Mutations in a nanobody designed against a Rhizobium leguminosarum NTF2 family protein

The target is a nuclear transport factor 2 family protein from Rhizobium leguminosarum.

Target sequence: MQSSAAAILERWSEAERRGSALDLLEVLADQFVGVGPVGFVLSRETWVARFADGWAYESLVLDDVTFRGAGDWRIGVGTVSQEGVFQGRRTEGRFRATFVLDIGHGKVVAIQFTPIAEPPKTVKT

Starting nanobody, numbered sequentially along the chain: QVQLQESGGGLVQAGGSLRLSCAVSGITFSGLAVYWYRQAPGKQRELVAIIGRRGNTIYADSAKGRFTISRDNTKNTVYLQMDNLKPEDTAVYYCNAPSGDSSYWGQGTQVTVSS

Computed backbone of the complex, before any changes:
Amino acid sequence: MQSSAAAILERWSEAERRGSALDLLEVLADQFVGVGPVGFVLSRETWVARFADGWAYESLVLDDVTFRGAGDWRIGVGTVSQEGVFQGRRTEGRFRATFVLDIGHGKVVAIQFTPIAEPPKTVKT
Amino acid sequence: QVQLQESGGGLVQAGGSLRLSCAVSGITFSGLAVYWYRQAPGKQRELVAIIGRRGNTIYADSAKGRFTISRDNTKNTVYLQMDNLKPEDTAVYYCNAPSGDSSYWGQGTQVTVSS
């Protein structure tokens, strides 16, 4: 059985995969804030406008998502693997993602993506 | 000082047409997506249409086939052509231009459709 938190994330990820601005506006809270993997801070409307500006997913996969929190709030942490096209240019990425969820209202309140990187190699003199 | 200024609202008979304008100043217009929203009394604000910086369009179901959003980058203006208007289209219409983590809103223009 999926939890309420997992159901909210499934609705978000399906809206993203389909490029559905209308479905995103429904699942994102009015006060939504997103932080992309480069560090830009985006309002709900800026996040949604990516699809009007030509972003399209070929795939979006969430793995290893764990939830924590109580009451009406949950924090989800997992791995997002995505492939997409922006105006003819293919891109791909793999990110650690943090989700802030209001399960009382069924909304995603915040998302942050961080690129997954290996630690720098130690240099010996 | 970013400003969005709506115009073109008014009273119209059902079945009629109006063209709304949203003039944008104080920011680079060619880099903006622009939304039209509307809000009827006692209702939540709802999406009408979106136009992307390159002209792609997205419409709410209530607007499809009757409304057309467009932009003229030489005039820094976004338009909403509303045809076959119905009394349920009566609302204050707002344009919105998000930029980063912020949004800029116009003051709204009243559209009233009489039956």

All structures, and the effects of all mutations, are computed rather than measured.

1. Carrying Ser102Asn, the binder is predicted to attach less firmly than its parent, the best design so far (here the starting nanobody). Ser102, in CDR3, only grazes target Ser43 and Thr46, and the mutant cannot be placed on the target with confidence. Such light contacts do not explain the loss.

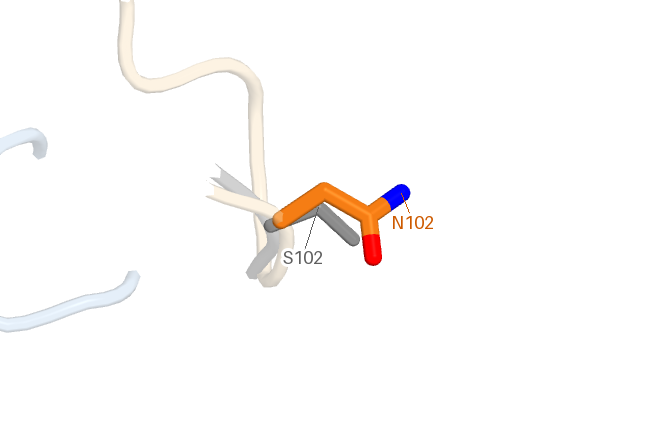
Ser102Asn, with the old side chain gray and the new one orange; target residues, blue in the close-ups, are too distant to be drawn here. The close-ups each come from a single predicted structure, whose polar contacts are dashed; some don't hold up in repeat predictions, and the text doesn't count them.

2. The CDR3 mutant Pro98Asn, Ser99Thr, Ser102Pro is predicted to be far worse than the parent. Pro98 rests against Glu45 and Thr46 on a target helix, while the serines lie at the edge of the contact. No reliable binding mode emerges. Moving a proline along the loop may reshape it, but the mutations cannot be judged separately.

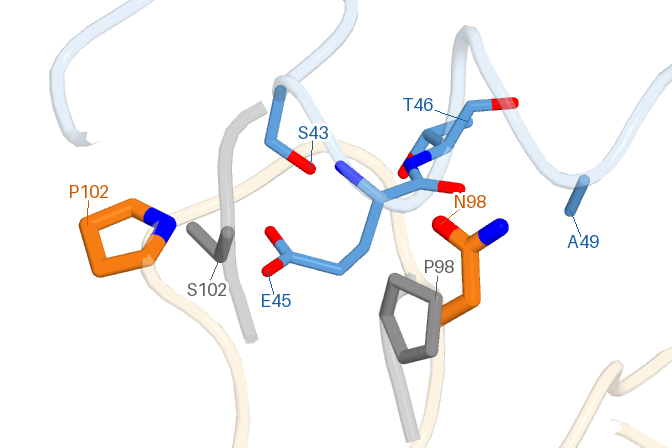
Pro98Asn and Ser102Pro, laid onto the parent's pose, with target Ser43, Glu45, Thr46 and Ala49.

3. Asp101Glu yields a binder predicted to be about equivalent to the parent, which is retained. Either residue lies against Val41 on a target strand and hydrogen-bonds to it, backbone to backbone. Lengthening the acidic side chain probably matters little because this bond uses only main-chain atoms.

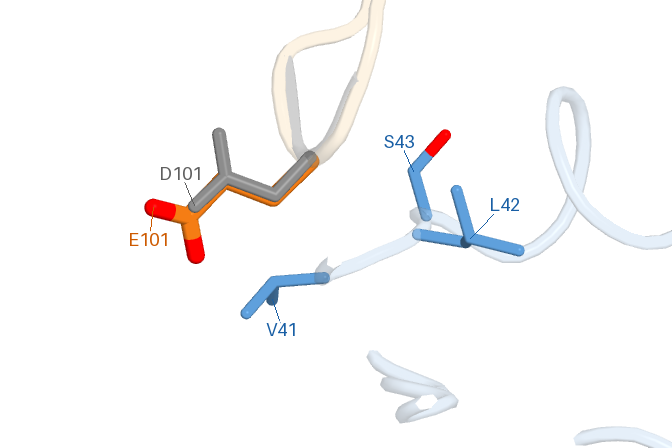
Asp101Glu with target Val41, Leu42 and Ser43.

4. With Ile58Val, Asn96Ile, Asp101Thr and Ser102Arg, the binder is expected to hold the target less firmly. In the parent, CDR2 residue Ile58 contacts target Ala21 and Ala52, Asp101 pairs with target Val41, and Asn96 and Ser102 are peripheral. The mutant's placement is uncertain. A smaller hydrophobic group at 58 or a more positive CDR3 could each contribute.

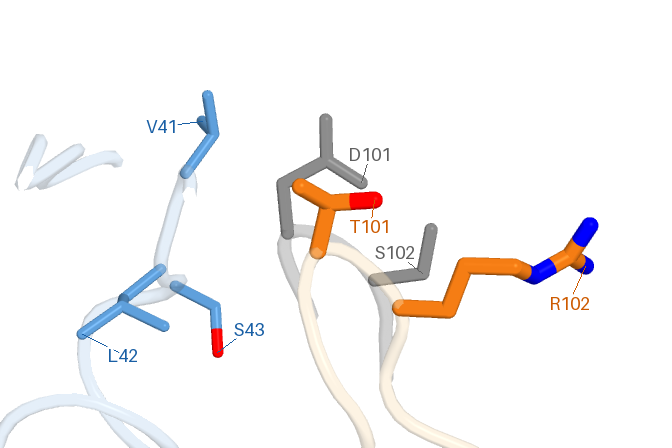
Asp101Thr and Ser102Arg with target Val41, Leu42 and Ser43.

5. Against the parent, the mutant Ile50Leu, Asn96Val, Ser99Arg, Asp101Phe is computed to be far worse. Of the replaced residues, only Asp101 makes substantial contact, at target Val41. Ile50 brushes target Ala21, Val48 and Ala52, Asn96 brushes Glu45, and Ser99 brushes Thr46. With no dependable model of the mutant complex, the cause remains open.

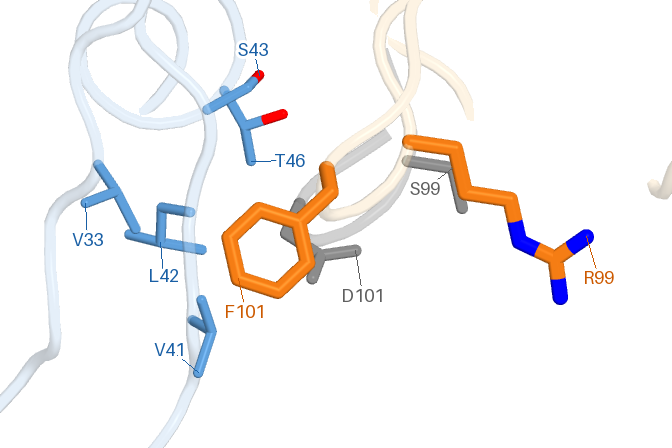
Asp101Phe and Ser99Arg with target Val33, Val41, Leu42, Ser43 and Thr46.

6. Arg54Gln, Pro98Ala and Gly100Leu together yield a far tighter predicted binder, which becomes the parent. Leu100 keeps the glycine's backbone hydrogen bonds to target Ser43 and Thr46 and adds a hydrophobic contact with Phe40. Ala98 sits on target Glu45 and Thr46 as the proline did, while Gln54 in CDR2 touches target Gln87 more lightly than the arginine. The rest of CDR3 also engages: Asn96 meets target Glu45, Ser103 hydrogen-bonds to it, and the Ser99 backbone bonds to Thr46. Covering the aromatic ring and reseating the loop are plausible causes, although no mutation is isolated.

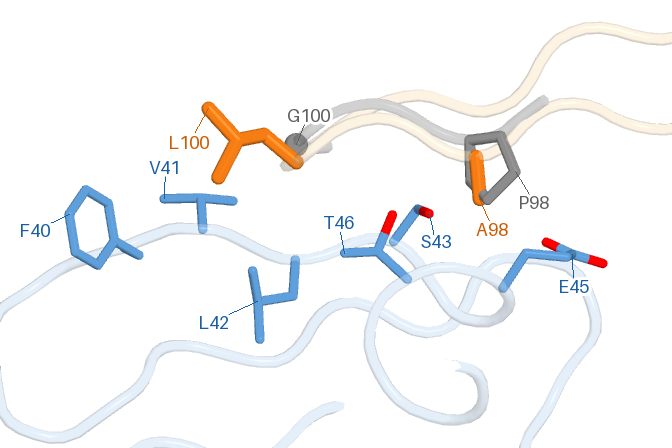
Gly100Leu and Pro98Ala with target Phe40, Val41, Leu42, Ser43, Glu45 and Thr46.

7. Carrying Asn56Lys, the binder is predicted to attach more firmly, and the mutation is carried forward. Asn56, in CDR2, hydrogen-bonds to the backbone of target Ala52. The longer lysine instead lies against Ala52 and bonds to the backbone of Phe51, so it probably benefits from offering both a hydrocarbon stem and a terminal donor. Binder Tyr35, in CDR1, also gains contact with target Ala49.

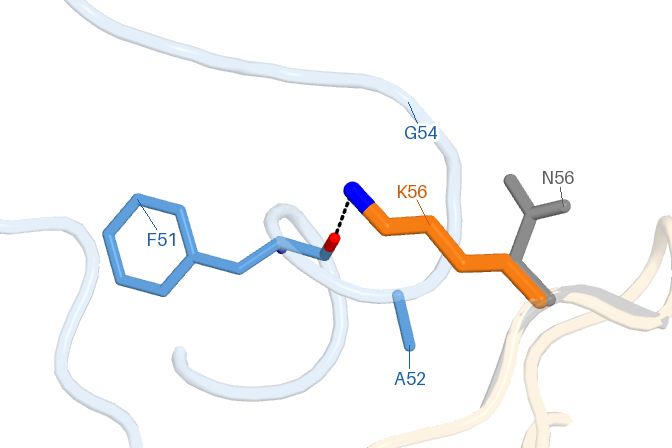
Asn56Lys with target Phe51, Ala52 and Gly54.

8. The mutant Gly31Leu, Ser99Ala, Asp101Glu, Ser102Asn is predicted to be better than the parent and replaces it. Position 31, in CDR1, makes no persistent target contact with either residue. Positions 99, 101 and 102 keep the parent's backbone hydrogen bonds to target Thr46, Val41 and Ser43, respectively, so the contacts do not account for the gain. Ser102Asn is unfavorable alone in mutant 1, which suggests that its effect depends on the surrounding sequence or is outweighed here.

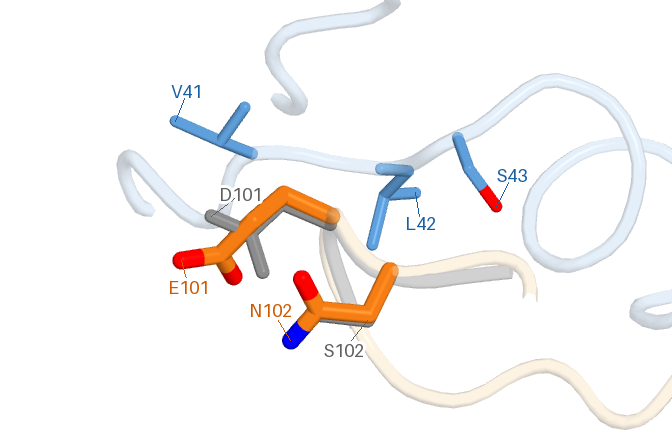
Asp101Glu and Ser102Asn with target Val41, Leu42 and Ser43.

9. Tyr35Asn, Arg53Ile and Ile58Pro yield a far looser predicted binder. In the parent, Tyr35 covers target Glu45, Val48 and Ala49 and hydrogen-bonds to the backbone of Glu45 and Ala49. Arg53 forms a salt bridge with target Asp53, and Ile58 lies on target Ala21, Phe51 and Ala52. The mutant finds no convincing position, probably because an aromatic ring, a charge pair and a hydrophobic contact are disturbed at once.

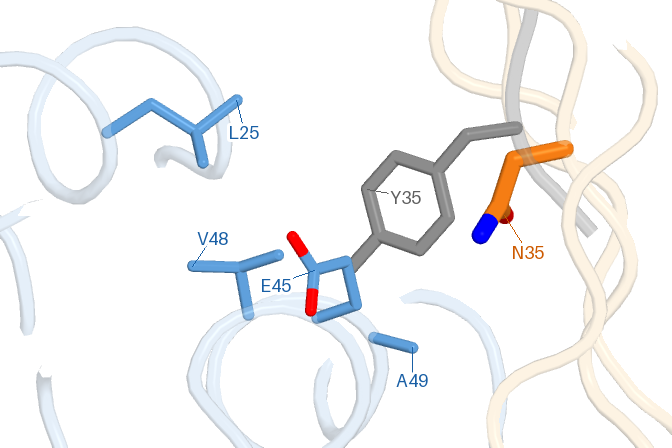
Tyr35Asn with target Leu25, Glu45, Val48 and Ala49.

10. With Ala33Glu, Tyr35Gly, Ile58Ser and Asn102Asp, the binder is expected to attach far less firmly. Glycine and serine remove most of the bulk that Tyr35 and Ile58 press against the target helices. The other mutations add negative charge beside target Ala49 and Ser43, on a surface that already bears the acidic Glu45 and Asp53. Either lost packing or repulsion could explain why the complex is poorly defined.

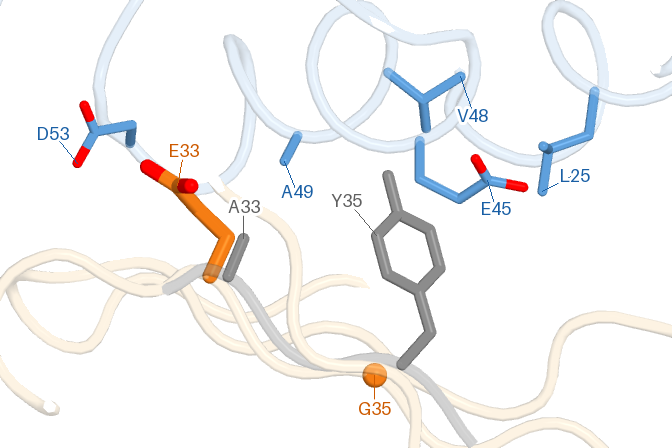
Tyr35Gly and Ala33Glu with target Leu25, Glu45, Val48, Ala49 and Asp53.

11. Relative to the parent, the mutant Gly52Lys, Lys56Trp, Ile58Val, Glu101Thr is computed to be far worse, and its orientation on the target is unresolved. Binder Gly52 lies just against target Ala52 and Asp53, where a lysine may not fit. The remaining mutations replace the amine that bonds to target Phe51, shorten the adjacent hydrophobic contact and put a branched residue opposite target Val41. Their separate effects are unknown.

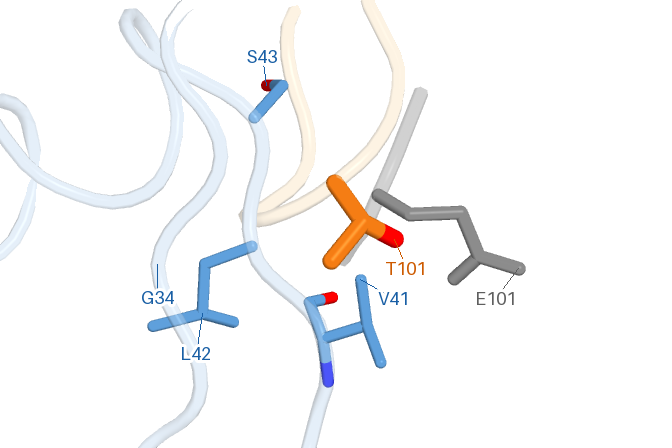
Glu101Thr, laid onto the parent's pose, with target Gly34, Val41, Leu42 and Ser43.

12. Leu100Thr yields a looser predicted binder. Threonine still touches target Phe40, but the backbone hydrogen bonds from position 100 to target Ser43 and Thr46 disappear, as does the one from Asn102 to Ser43. Both glycine and leucine support the bonds at 100, so threonine's branching at the beta carbon, next to the main chain, may disfavor the required loop shape.

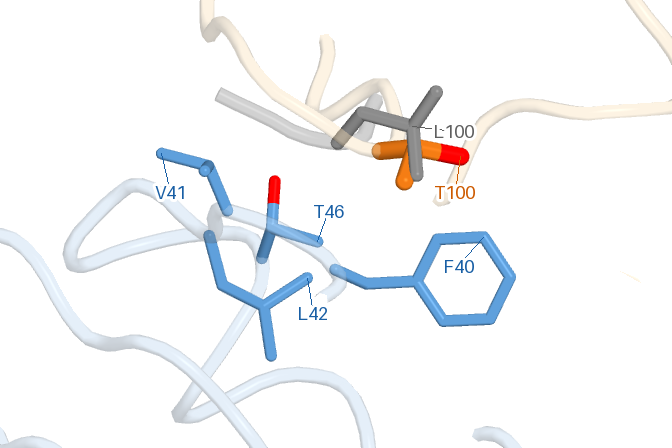
Leu100Thr with target Phe40, Val41, Leu42 and Thr46.

13. Carrying Tyr35Trp, the binder is predicted to attach far less firmly. Tryptophan keeps contact with target Glu45 and Val48 and reaches Leu25, but leaves Ala49 and makes none of the tyrosine's hydrogen bonds to the helix backbone. Elsewhere, framework residue Tyr37 loses its hydrogen bond to target Glu45, Asn96 loses contact with it, and Asn102 releases target Ser43. The larger ring, lacking a hydroxyl, appears to unsettle the neighboring interface.

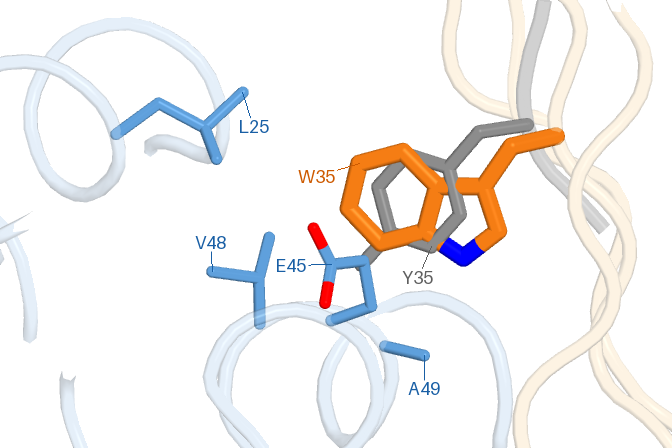
Tyr35Trp with target Leu25, Glu45, Val48 and Ala49.

14. The mutant Ile50Trp is predicted to be far worse than the parent. Ile50, in CDR2, only skims target Ala21, Val48 and Ala52, yet no trustworthy complex is obtained with tryptophan. The space probably cannot take an indole ring, so light contact need not mean room to grow.

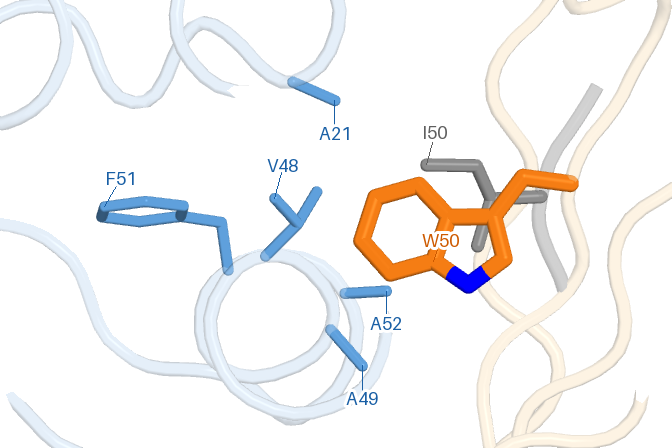
Ile50Trp with target Ala21, Val48, Ala49, Phe51 and Ala52.

15. Gln54Arg, Lys56Asn, Ala99Arg and Asn102Ser yield a binder predicted to be roughly equivalent to the parent, which stays in place. Arg54 hydrogen-bonds to target Gln87, as Gln54 does in this parent, and positions 99 and 102 keep their backbone bonds to target Thr46 and Ser43. Asn56 loses the bond to target Phe51 and only grazes Ala52. The advantage of lysine in mutant 7 may therefore depend on context, or be offset by the other mutations.

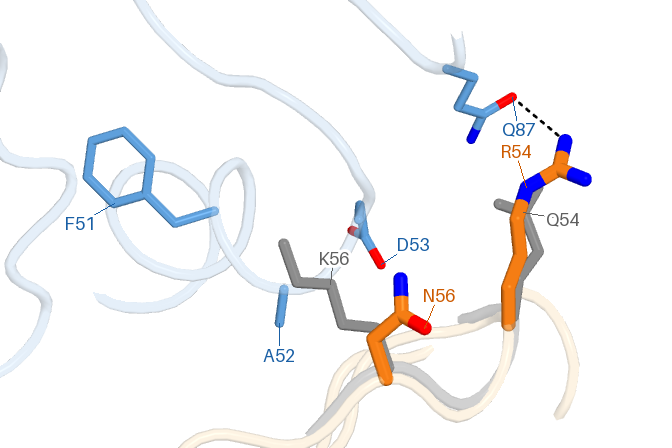
Gln54Arg and Lys56Asn with target Phe51, Ala52, Asp53 and Gln87.

16. With Tyr35His, Gln54Asn and Ser103Leu, the binder is expected to hold the target far less firmly. His35 keeps the contact and hydrogen bond with target Glu45 but gives up Val48 and Ala49. Asn54 bonds to the backbone of target Asp53 in place of Gln87. Leu103 lies against target Ser43 and Glu45 but cannot replace the serine's hydrogen bond to Glu45. Although Leu100 gains a backbone bond to target Ser43, Asn96, Ala99 and Asn102 all lose contacts. Reduced coverage of the helix and poorer polar pairing around Glu45 may both contribute.

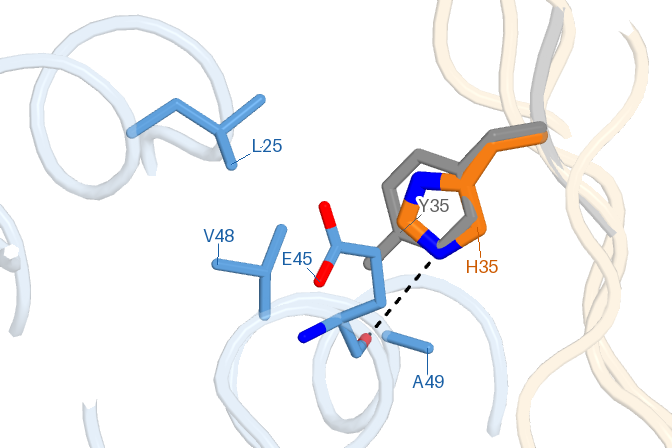
Tyr35His with target Leu25, Glu45, Val48 and Ala49.

17. Compared with the parent, the mutant Gly52Ser, Arg53Leu, Leu100Phe is computed to be far worse and has no well-defined binding mode. Leucine cannot form the salt bridge that Arg53 makes with target Asp53, serine adds bulk beside target Ala52, and phenylalanine enlarges the group facing target Phe40. The lost charge pair is a plausible cause, but it is not tested alone.

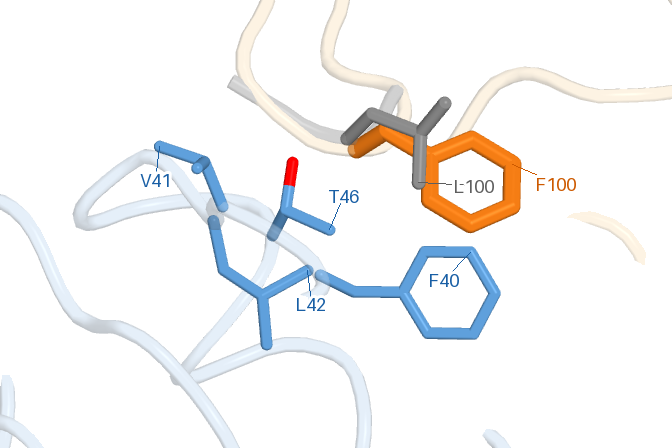
Leu100Phe with target Phe40, Val41, Leu42 and Thr46.

18. Leu100Val yields a looser predicted binder. Like threonine, valine retains contact with target Phe40 but loses the backbone bonds to Ser43 and Thr46. Glu101 and Asn102 also lose theirs to target Val41 and Ser43. Because valine is nonpolar, the shared result points to the short, beta-branched shape more than to threonine's hydroxyl.

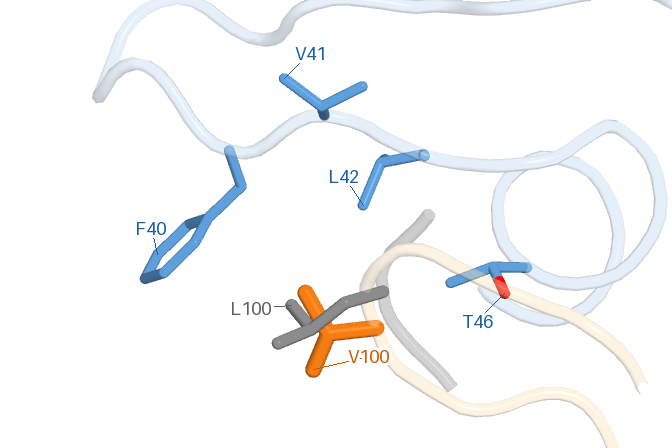
Leu100Val with target Phe40, Val41, Leu42 and Thr46.

19. Carrying Tyr35Phe, Gly52Ser and Lys56Ile, the binder is predicted to attach far less firmly. Phe35 stays on target Glu45 and Val48 but loses Ala49 and the hydrogen bonds to the helix. Ser52 presses on target Ala52, while Ile56 only brushes it and cannot bond to Phe51. Ile58 also leaves target Ala21, and Leu100 and Glu101 lose backbone bonds to target Thr46 and Val41. The result fits a need for the tyrosine hydroxyl, although the other mutations may share responsibility.

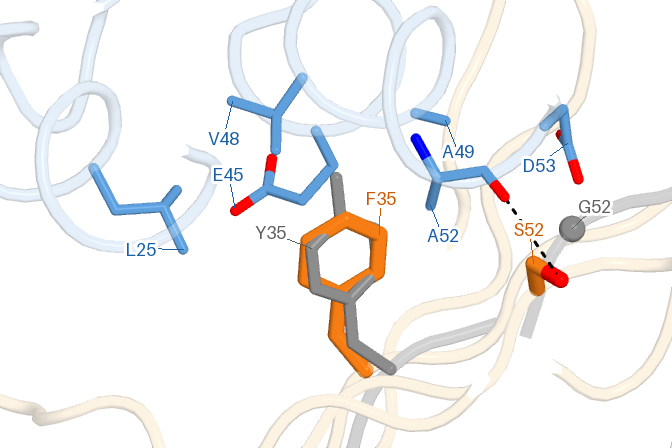
Tyr35Phe and Gly52Ser with target Leu25, Glu45, Val48, Ala49, Ala52 and Asp53.

The best design overall is mutant 8, which has a confidently modelled interface and is predicted to bind far better than the starting nanobody. It carries Gly31Leu, Arg54Gln, Asn56Lys, Pro98Ala, Ser99Ala, Gly100Leu, Asp101Glu and Ser102Asn.

Final sequence: QVQLQESGGGLVQAGGSLRLSCAVSGITFSLLAVYWYRQAPGKQRELVAIIGRQGKTIYADSAKGRFTISRDNTKNTVYLQMDNLKPEDTAVYYCNAAALENSYWGQGTQVTVSS

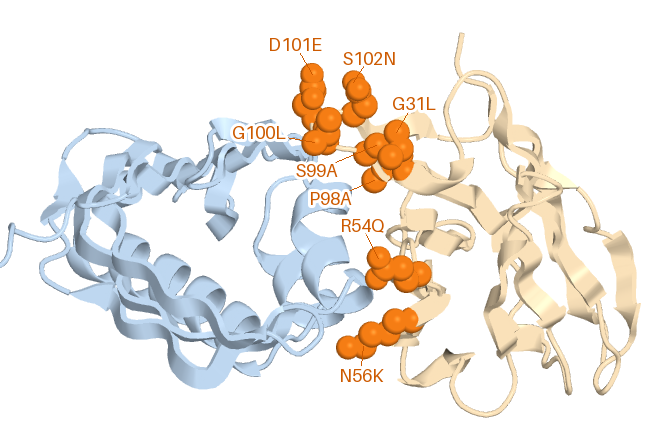
The final complex, with the target pale blue, the binder pale orange and side chains that differ from the start as orange spheres.

The predictions favor a binder that covers the target's Glu45 to Asp53 helical segment while laying CDR3 along its Phe40 to Ser43 strand. On the helix, they favor tyrosine at binder position 35, whose ring packs on the surface while its hydroxyl reaches the backbone. Every mutant that replaces it is predicted to be far worse, although only tryptophan is tested alone. Around target Glu45, the favored design has polar partners: Tyr37, Asn96 and Ser103. In CDR2 it has a positive Arg53 opposite target Asp53, a hydrophobic Ile58 on Ala21, Phe51 and Ala52, and a long donor, Lys56, reaching the Phe51 backbone. Support for positions 53 and 58 comes only from combined mutations, and the benefit of Lys56 may depend on context.

Along the strand, the predictions favor leucine at binder position 100, which contacts target Phe40 while preserving the loop's backbone hydrogen bonds. Positions 99, 101 and 102 bond through their main chain and can accept some variation, as can position 54, where glutamine or arginine reaches target Gln87. The clearest things to avoid are beta-branched residues at 100, tryptophan at 35 or 50, and mutations that gain a side-chain contact at the expense of the hydrogen bonds to the target's helix and strand.